Biochemist: The target is an AraC-type HTH transcription regulator ligand binding domain-containing protein from Gammaproteobacteria.

Target sequence: MGTGGPDTVTQTMQIDTGEITVWPENLAIDLVHTSPTIGRIRFLDQARYHEALFEALAEAEEDRSRSAPRAGGHARIEEFDAWDTPEAELLRLRAVKFCRALMNTDAIALQTADVLVVRRGQQIPAYQPERCVASLTYVLSGDTRFLFQHSSLGQHRFLVPEDTRPGDCFAAPNDMVLSVPPVASQVPLMLVSFGFRRLP

Starting minibinder: MSKIEELKEKIENTSDENEKFEYAFKAYAELKAELKQTDDKEERKSLYKQLYEAFKIMVDILNLGDEYSEEKLQKLKDAYENLQ

Modelled complex:
């Protein structure tokens, strides 16, 4: 396995009630697909900050409960107040660093961040952030099978061979559109989708 | 001593970038919690200034330089400069 394993953490620091791993210097990105490149990082410290995010999301969803259709759709929370918490900031900073590492460029900037809440019987038929060159999807809660489909090469598909776990983070070129099958579990699937644009 | 003065002192005494980031993140988190419980205008202004400084330290340590980070820094700066 070596240092290239998806769960490798090389540096830690103890603060408050636990360790927070910022970004291990030799963090290995698991290339789950290579043409086009799709990478995965599995963060192991998610339990330390997901509870605060869930509380903020519950408040935001309650305030916006009437916006999403129920028939097979999913709820989407755009730029909600939960993004102003320290835990949301940590996730955003990690997302930017991951995307830059995967795309091997600093000429990429975060443009959008949305939470997708997929309850039992709902699905994500196709999700692609607008006007982005790359996207990153982080699993807050639940498990599912991710399908990536090329937006213009319709037969080009990649079904991720494992179920997702909370803490999984996938980054891909934006022309690989994400699909999620109908959720079977009573535990909602909650994803954060980050969209990135190219800097001039 | 303010949280930012404590943070800067800890960072000055530490050479490990991950430790510097963790100190800044902790300070940022504590300042956000304090801001949620604070109604006084002058206290909120001081908290926004400290939030700006803590967030900038985090961004600088990660060497991000992206537009989101710059926009957030500007919003924090506007909050403490324009809060009357």

Structural biologist: All structures and binding outcomes here are computed predictions, not measurements.

Biochemist: What do the binder substitutions F55Y and E70Y do together?

Structural biologist: The modelled interface improves greatly, making this variant the incumbent. In helix 3, Phe55 only rests against the target's Glu89; tyrosine keeps that packing and adds hydrogen bonds to Glu89 and neighbouring Arg92. Position 70, in helix 4, makes no lasting contact either way. The new hydroxyl plausibly suits this charged patch, but the binder also shifts, and neither substitution is tested alone.

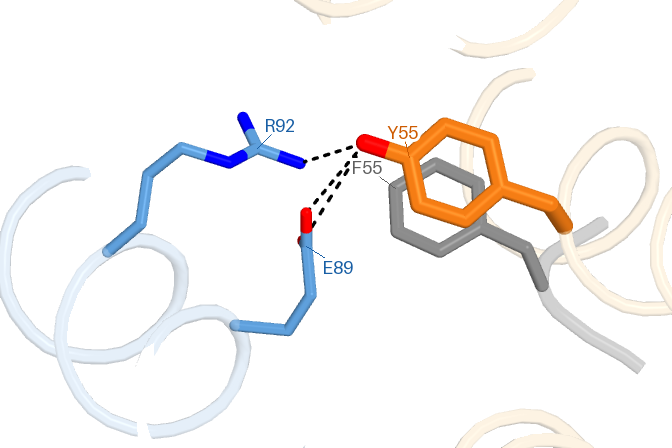
F55Y beside target Glu89 and Arg92, with the old side chain gray, the new one orange and target residues blue. Dashes in these pictures mark polar contacts in a single prediction; some don't hold up in repeat predictions, and the text doesn't count them.

Biochemist: With both carried forward, what about D66R, in the loop before helix 4?

Structural biologist: It is predicted to bind much more weakly. The incumbent's Asp66 forms a salt bridge with target Arg92 and lies against Leu110. Arginine keeps neither contact, and the binder moves. Reversing the charge probably hurts, though the extra length may matter too.

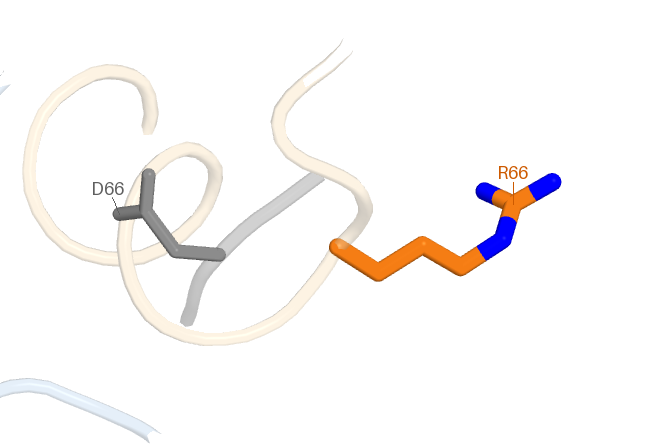
D66R, with the old binder laid onto the new pose and no target residue close enough to draw.

Biochemist: And N18F with Y28K, both in helix 2?

Structural biologist: The modelled interface deteriorates sharply. In the incumbent, Asn18 grazes target Trp23 and Lys97, while Tyr28 leans on Glu89. The variant cannot be placed reliably, so I can't tell whether added bulk at 18 or the lost ring at 28 is responsible.

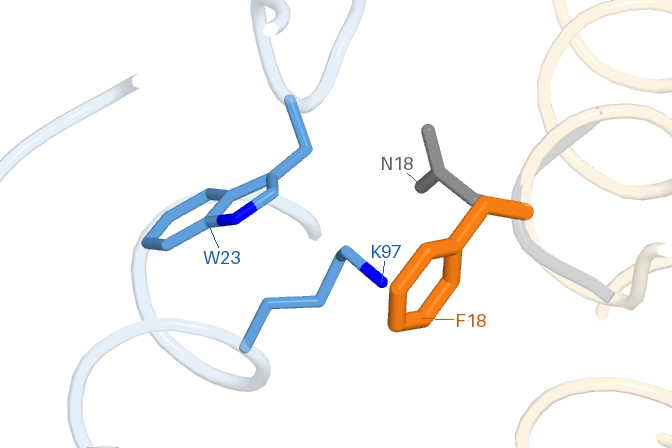
N18F overlaid on the earlier pose, near target Trp23 and Lys97.

Biochemist: How do Y55N and M58L fare, in helix 3?

Structural biologist: Predicted binding is far weaker. Asn55 loses the tyrosine's hydrogen bonds to target Glu89 and Arg92, along with its packing, and the binder repositions. Leu58 only brushes target Leu93, as methionine does, and now Glu89 too. Asparagine is polar but probably too short, although the paired substitution leaves that uncertain.

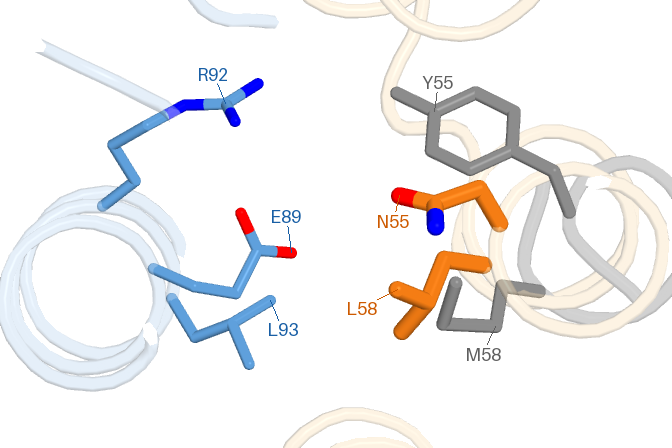
Y55N and M58L with target Glu89, Arg92 and Leu93.

Biochemist: What happens with F25Q and L62V?

Structural biologist: The modelled interface deteriorates badly, leaving no dependable placement. The incumbent's Phe25, in helix 2, sits against target Val22, Glu89, Leu90 and Leu93, a mostly hydrophobic surface that should suit polar glutamine poorly. Leu62, in helix 3, hydrogen-bonds through its backbone to target Arg100, and valine, less comfortable in helices, might disturb that. Either could be responsible.

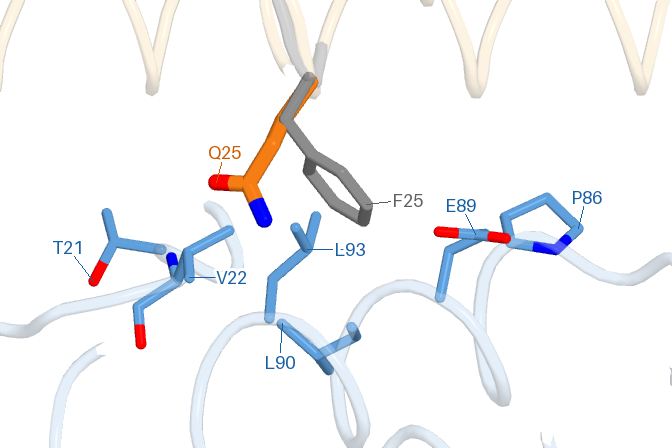
F25Q overlaid on the earlier pose, among target Val22, Glu89, Leu90 and Leu93.

Biochemist: What about Y68R, in helix 4?

Structural biologist: That variant is predicted to bind much more weakly. Tyr68 packs against target Asp81. Arginine keeps that contact and adds a salt bridge, but also brings its positive charge up against target Arg92. The binder shifts, and its Phe21 leaves target Leu93. Repulsion and the rearrangement may outweigh the new ion pair.

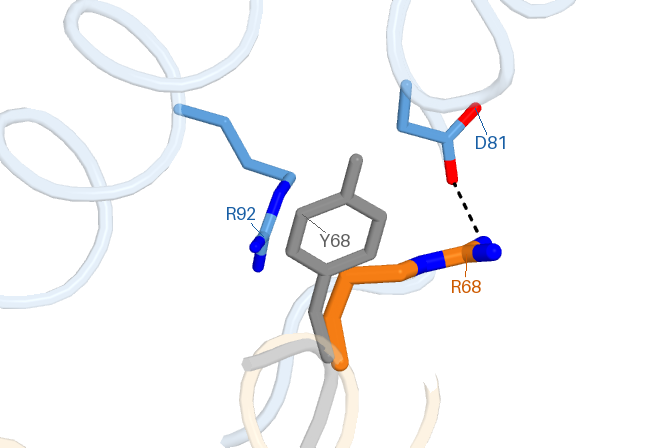
Y68R with target Asp81 and Arg92, the old binder laid onto the new pose.

Biochemist: And Y28N?

Structural biologist: The modelled interface deteriorates severely. Tyr28's ring lies against target Glu89, and with asparagine there the binder finds no convincing position. Since this is a lone substitution, I infer that the ring matters, either for covering the target or for supporting the binder's helices.

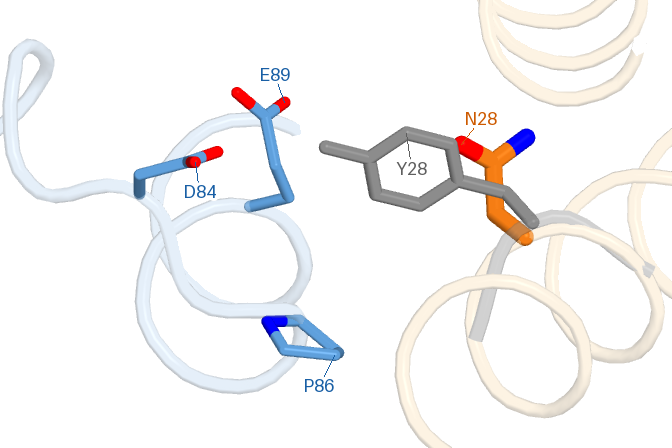
Y28N overlaid on the earlier pose, near target Asp84, Pro86 and Glu89.

Biochemist: How does L62K with D66S do?

Structural biologist: Predicted binding weakens greatly, and the docking becomes uncertain. Lysine would put a positive charge where Leu62's backbone meets target Arg100, near Lys97. Serine cannot reproduce Asp66's salt bridge with target Arg92. Both explanations are plausible, and this variant doesn't separate them.

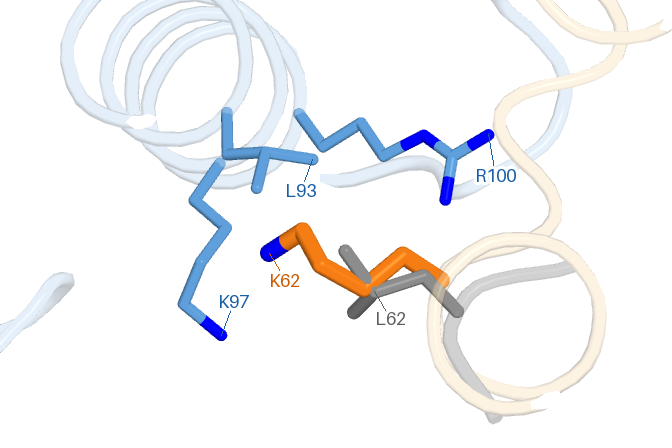
L62K overlaid on the earlier pose, near target Leu93, Lys97 and Arg100.

Biochemist: What comes of N18H and F25I?

Structural biologist: The modelled interface deteriorates steeply, with no trustworthy arrangement. Isoleucine is hydrophobic, but may not span target Val22, Leu90 and Leu93 as Phe25's flat ring does. Histidine also enlarges Asn18, which only skims target Trp23 and Lys97, so the cause remains ambiguous.

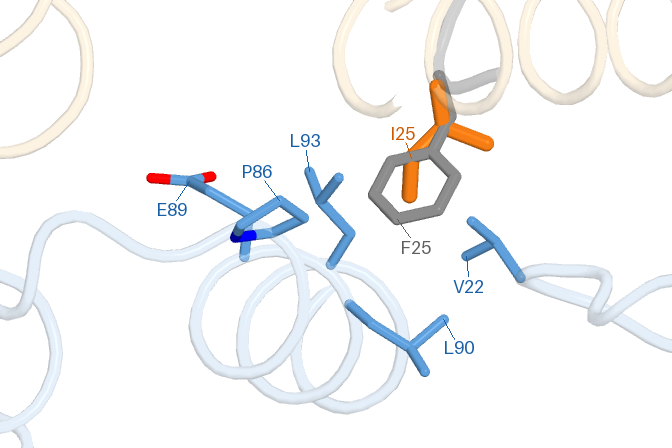
F25I overlaid on the earlier pose, among target Val22, Glu89, Leu90 and Leu93.

Biochemist: And K26Y with Y68E?

Structural biologist: The pair is predicted to bind far more weakly, and the model cannot settle on a complex. Tyrosine removes the charge that Lys26, in helix 2, pairs with target Glu19. Glutamate replaces Tyr68's ring with an acid beside target Asp81. Either the lost attraction or the likely repulsion could contribute.

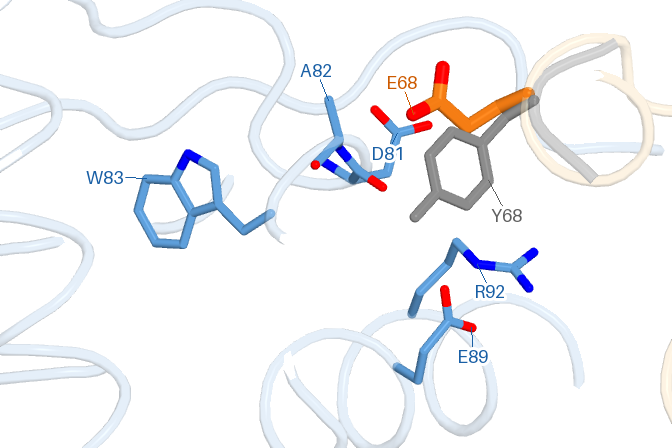
Y68E overlaid on the earlier pose, near target Asp81, Glu89 and Arg92.

Biochemist: What do D66E and K72Y give?

Structural biologist: The modelled interface deteriorates, though less drastically. Despite keeping the charge, Glu66 loses aspartate's contacts with target Arg92 and Leu110. In helix 4, Lys72 forms salt bridges with target Asp84 and Glu89, whereas tyrosine merely grazes Asp84. The binder moves, bringing its Phe21 and Phe25 onto target Trp23, which may partly compensate.

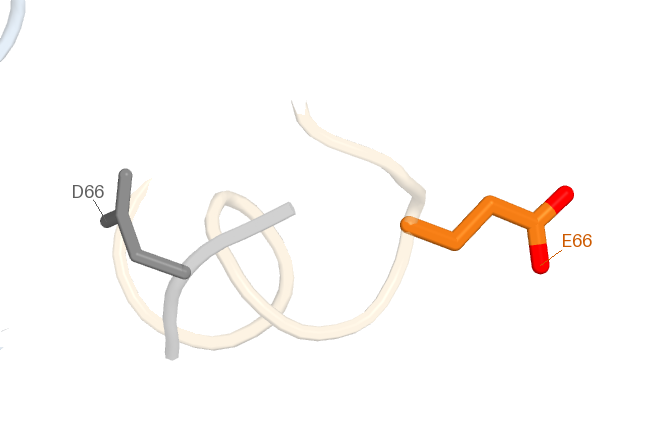
D66E, with the old binder laid onto the new pose and no target residue near enough to show.

Biochemist: How about K26R and K72A?

Structural biologist: Much weaker binding is predicted. Arg26 rests on target Gly18 instead of pairing with Glu19 as lysine does. Ala72 has neither the reach nor the charge to engage target Asp84 and Glu89. The lost salt bridges probably matter, but I can't divide the effect between the positions.

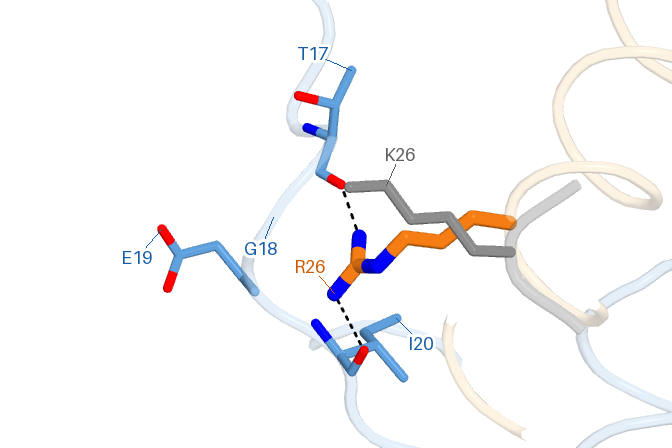
K26R beside target Thr17, Gly18, Glu19 and Ile20.

Biochemist: And D66E by itself?

Structural biologist: The modelled interface deteriorates heavily. Glu66 again holds no lasting contact, and as the binder shifts, its Glu22 lets go of target Thr21 and Val22. With arginine also faring poorly, aspartate's short reach seems important alongside its charge. The milder loss when K72Y accompanies D66E suggests that tyrosine helps in that background.

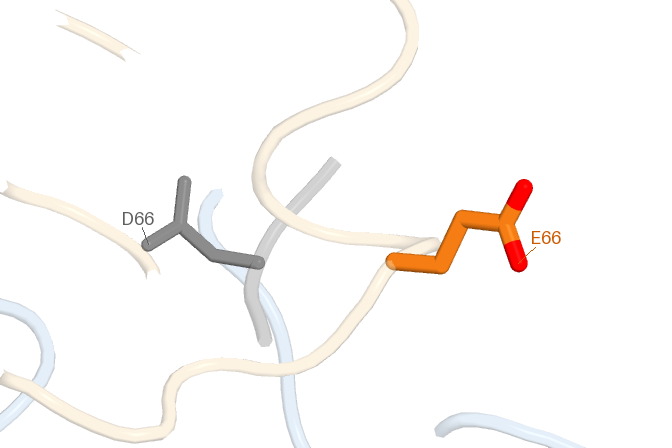
D66E alone, with the old binder laid onto the new pose and no target residue within drawing range.

Biochemist: What does L64I do, in the same loop?

Structural biologist: It is predicted to bind far more weakly. Leu64 lightly touches target Arg92, Leu93, Val96 and Arg100, and isoleucine actually packs more firmly on Leu93 and Val96. But the binder shifts, again pulling its Glu22 off target Thr21 and Val22. Branching near the backbone may reshape the loop; the local contacts alone don't explain the loss.

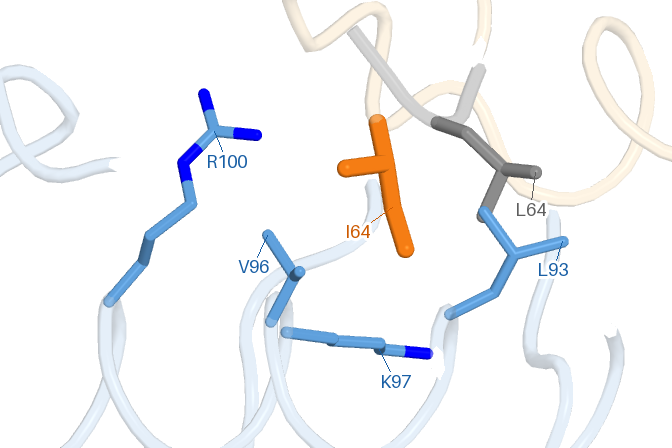
L64I with target Leu93, Val96, Lys97 and Arg100, the old binder laid onto the new pose.

Biochemist: And A29I, in helix 2?

Structural biologist: The modelled interface improves, and this variant becomes the incumbent. Ala29 packs on target Pro86, whereas isoleucine only brushes Pro86 and Thr17. Elsewhere, binder Leu62 settles against target Lys97 and binder Leu64 against Val96, while binder Phe25 leaves Glu89. The benefit may be indirect, since Ile29's own contacts don't account for it.

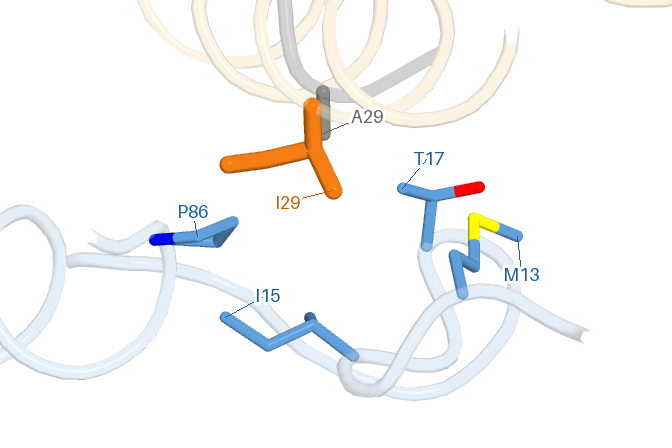
A29I among target Met13, Ile15, Thr17 and Pro86, the old binder laid onto the new pose.

Biochemist: Which design is best overall?

Structural biologist: The one carrying A29I, F55Y and E70Y. Its interface is confidently modelled, and it is predicted to bind much more tightly than the starting design.

Final sequence: MSKIEELKEKIENTSDENEKFEYAFKAYIELKAELKQTDDKEERKSLYKQLYEAYKIMVDILNLGDEYSYEKLQKLKDAYENLQ

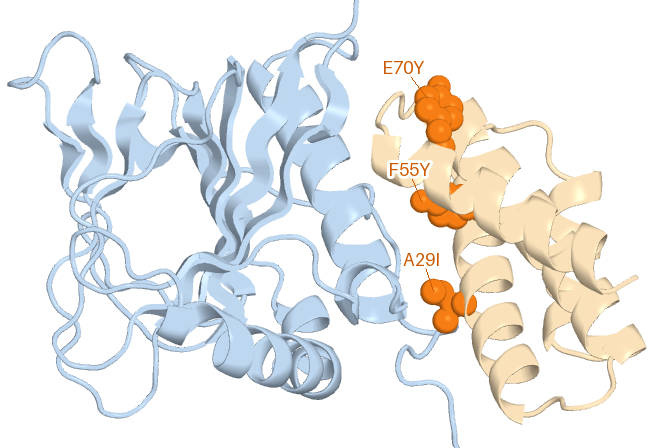
The final complex, with the target pale blue, the binder pale orange and side chains that differ from the start as orange spheres.

Biochemist: So what does this target want from a binder?

Structural biologist: The predictions favor a hydrophobic centre with well-placed polar groups around it. Binder Phe21 and Phe25 cover the patch around target Val22 and Leu93, with Leu64 on Leu93 and Val96. Binder Glu22 hydrogen-bonds to the backbone of target Val22 and Trp23, while the backbone of binder residues 62 to 65 engages target Arg100 and Arg197.

Facing the target's acidic Asp84 and Glu89, the favored design has lysines at 32 and 72 and a long hydrogen-bonding side chain, tyrosine, at 55. The predictions also favor tyrosine at 28 and 68, a short aspartate at 66 against target Leu110, and isoleucine over alanine at 29.

They disfavor shrinking the ring at 28, lengthening residue 66, branching residue 64 near the backbone, and placing arginine beside target Arg92. Replacing Phe25, Tyr55 or Leu62 also looks risky, although that evidence comes from paired substitutions. A new local contact can still be a poor trade if it moves the rest of the binder.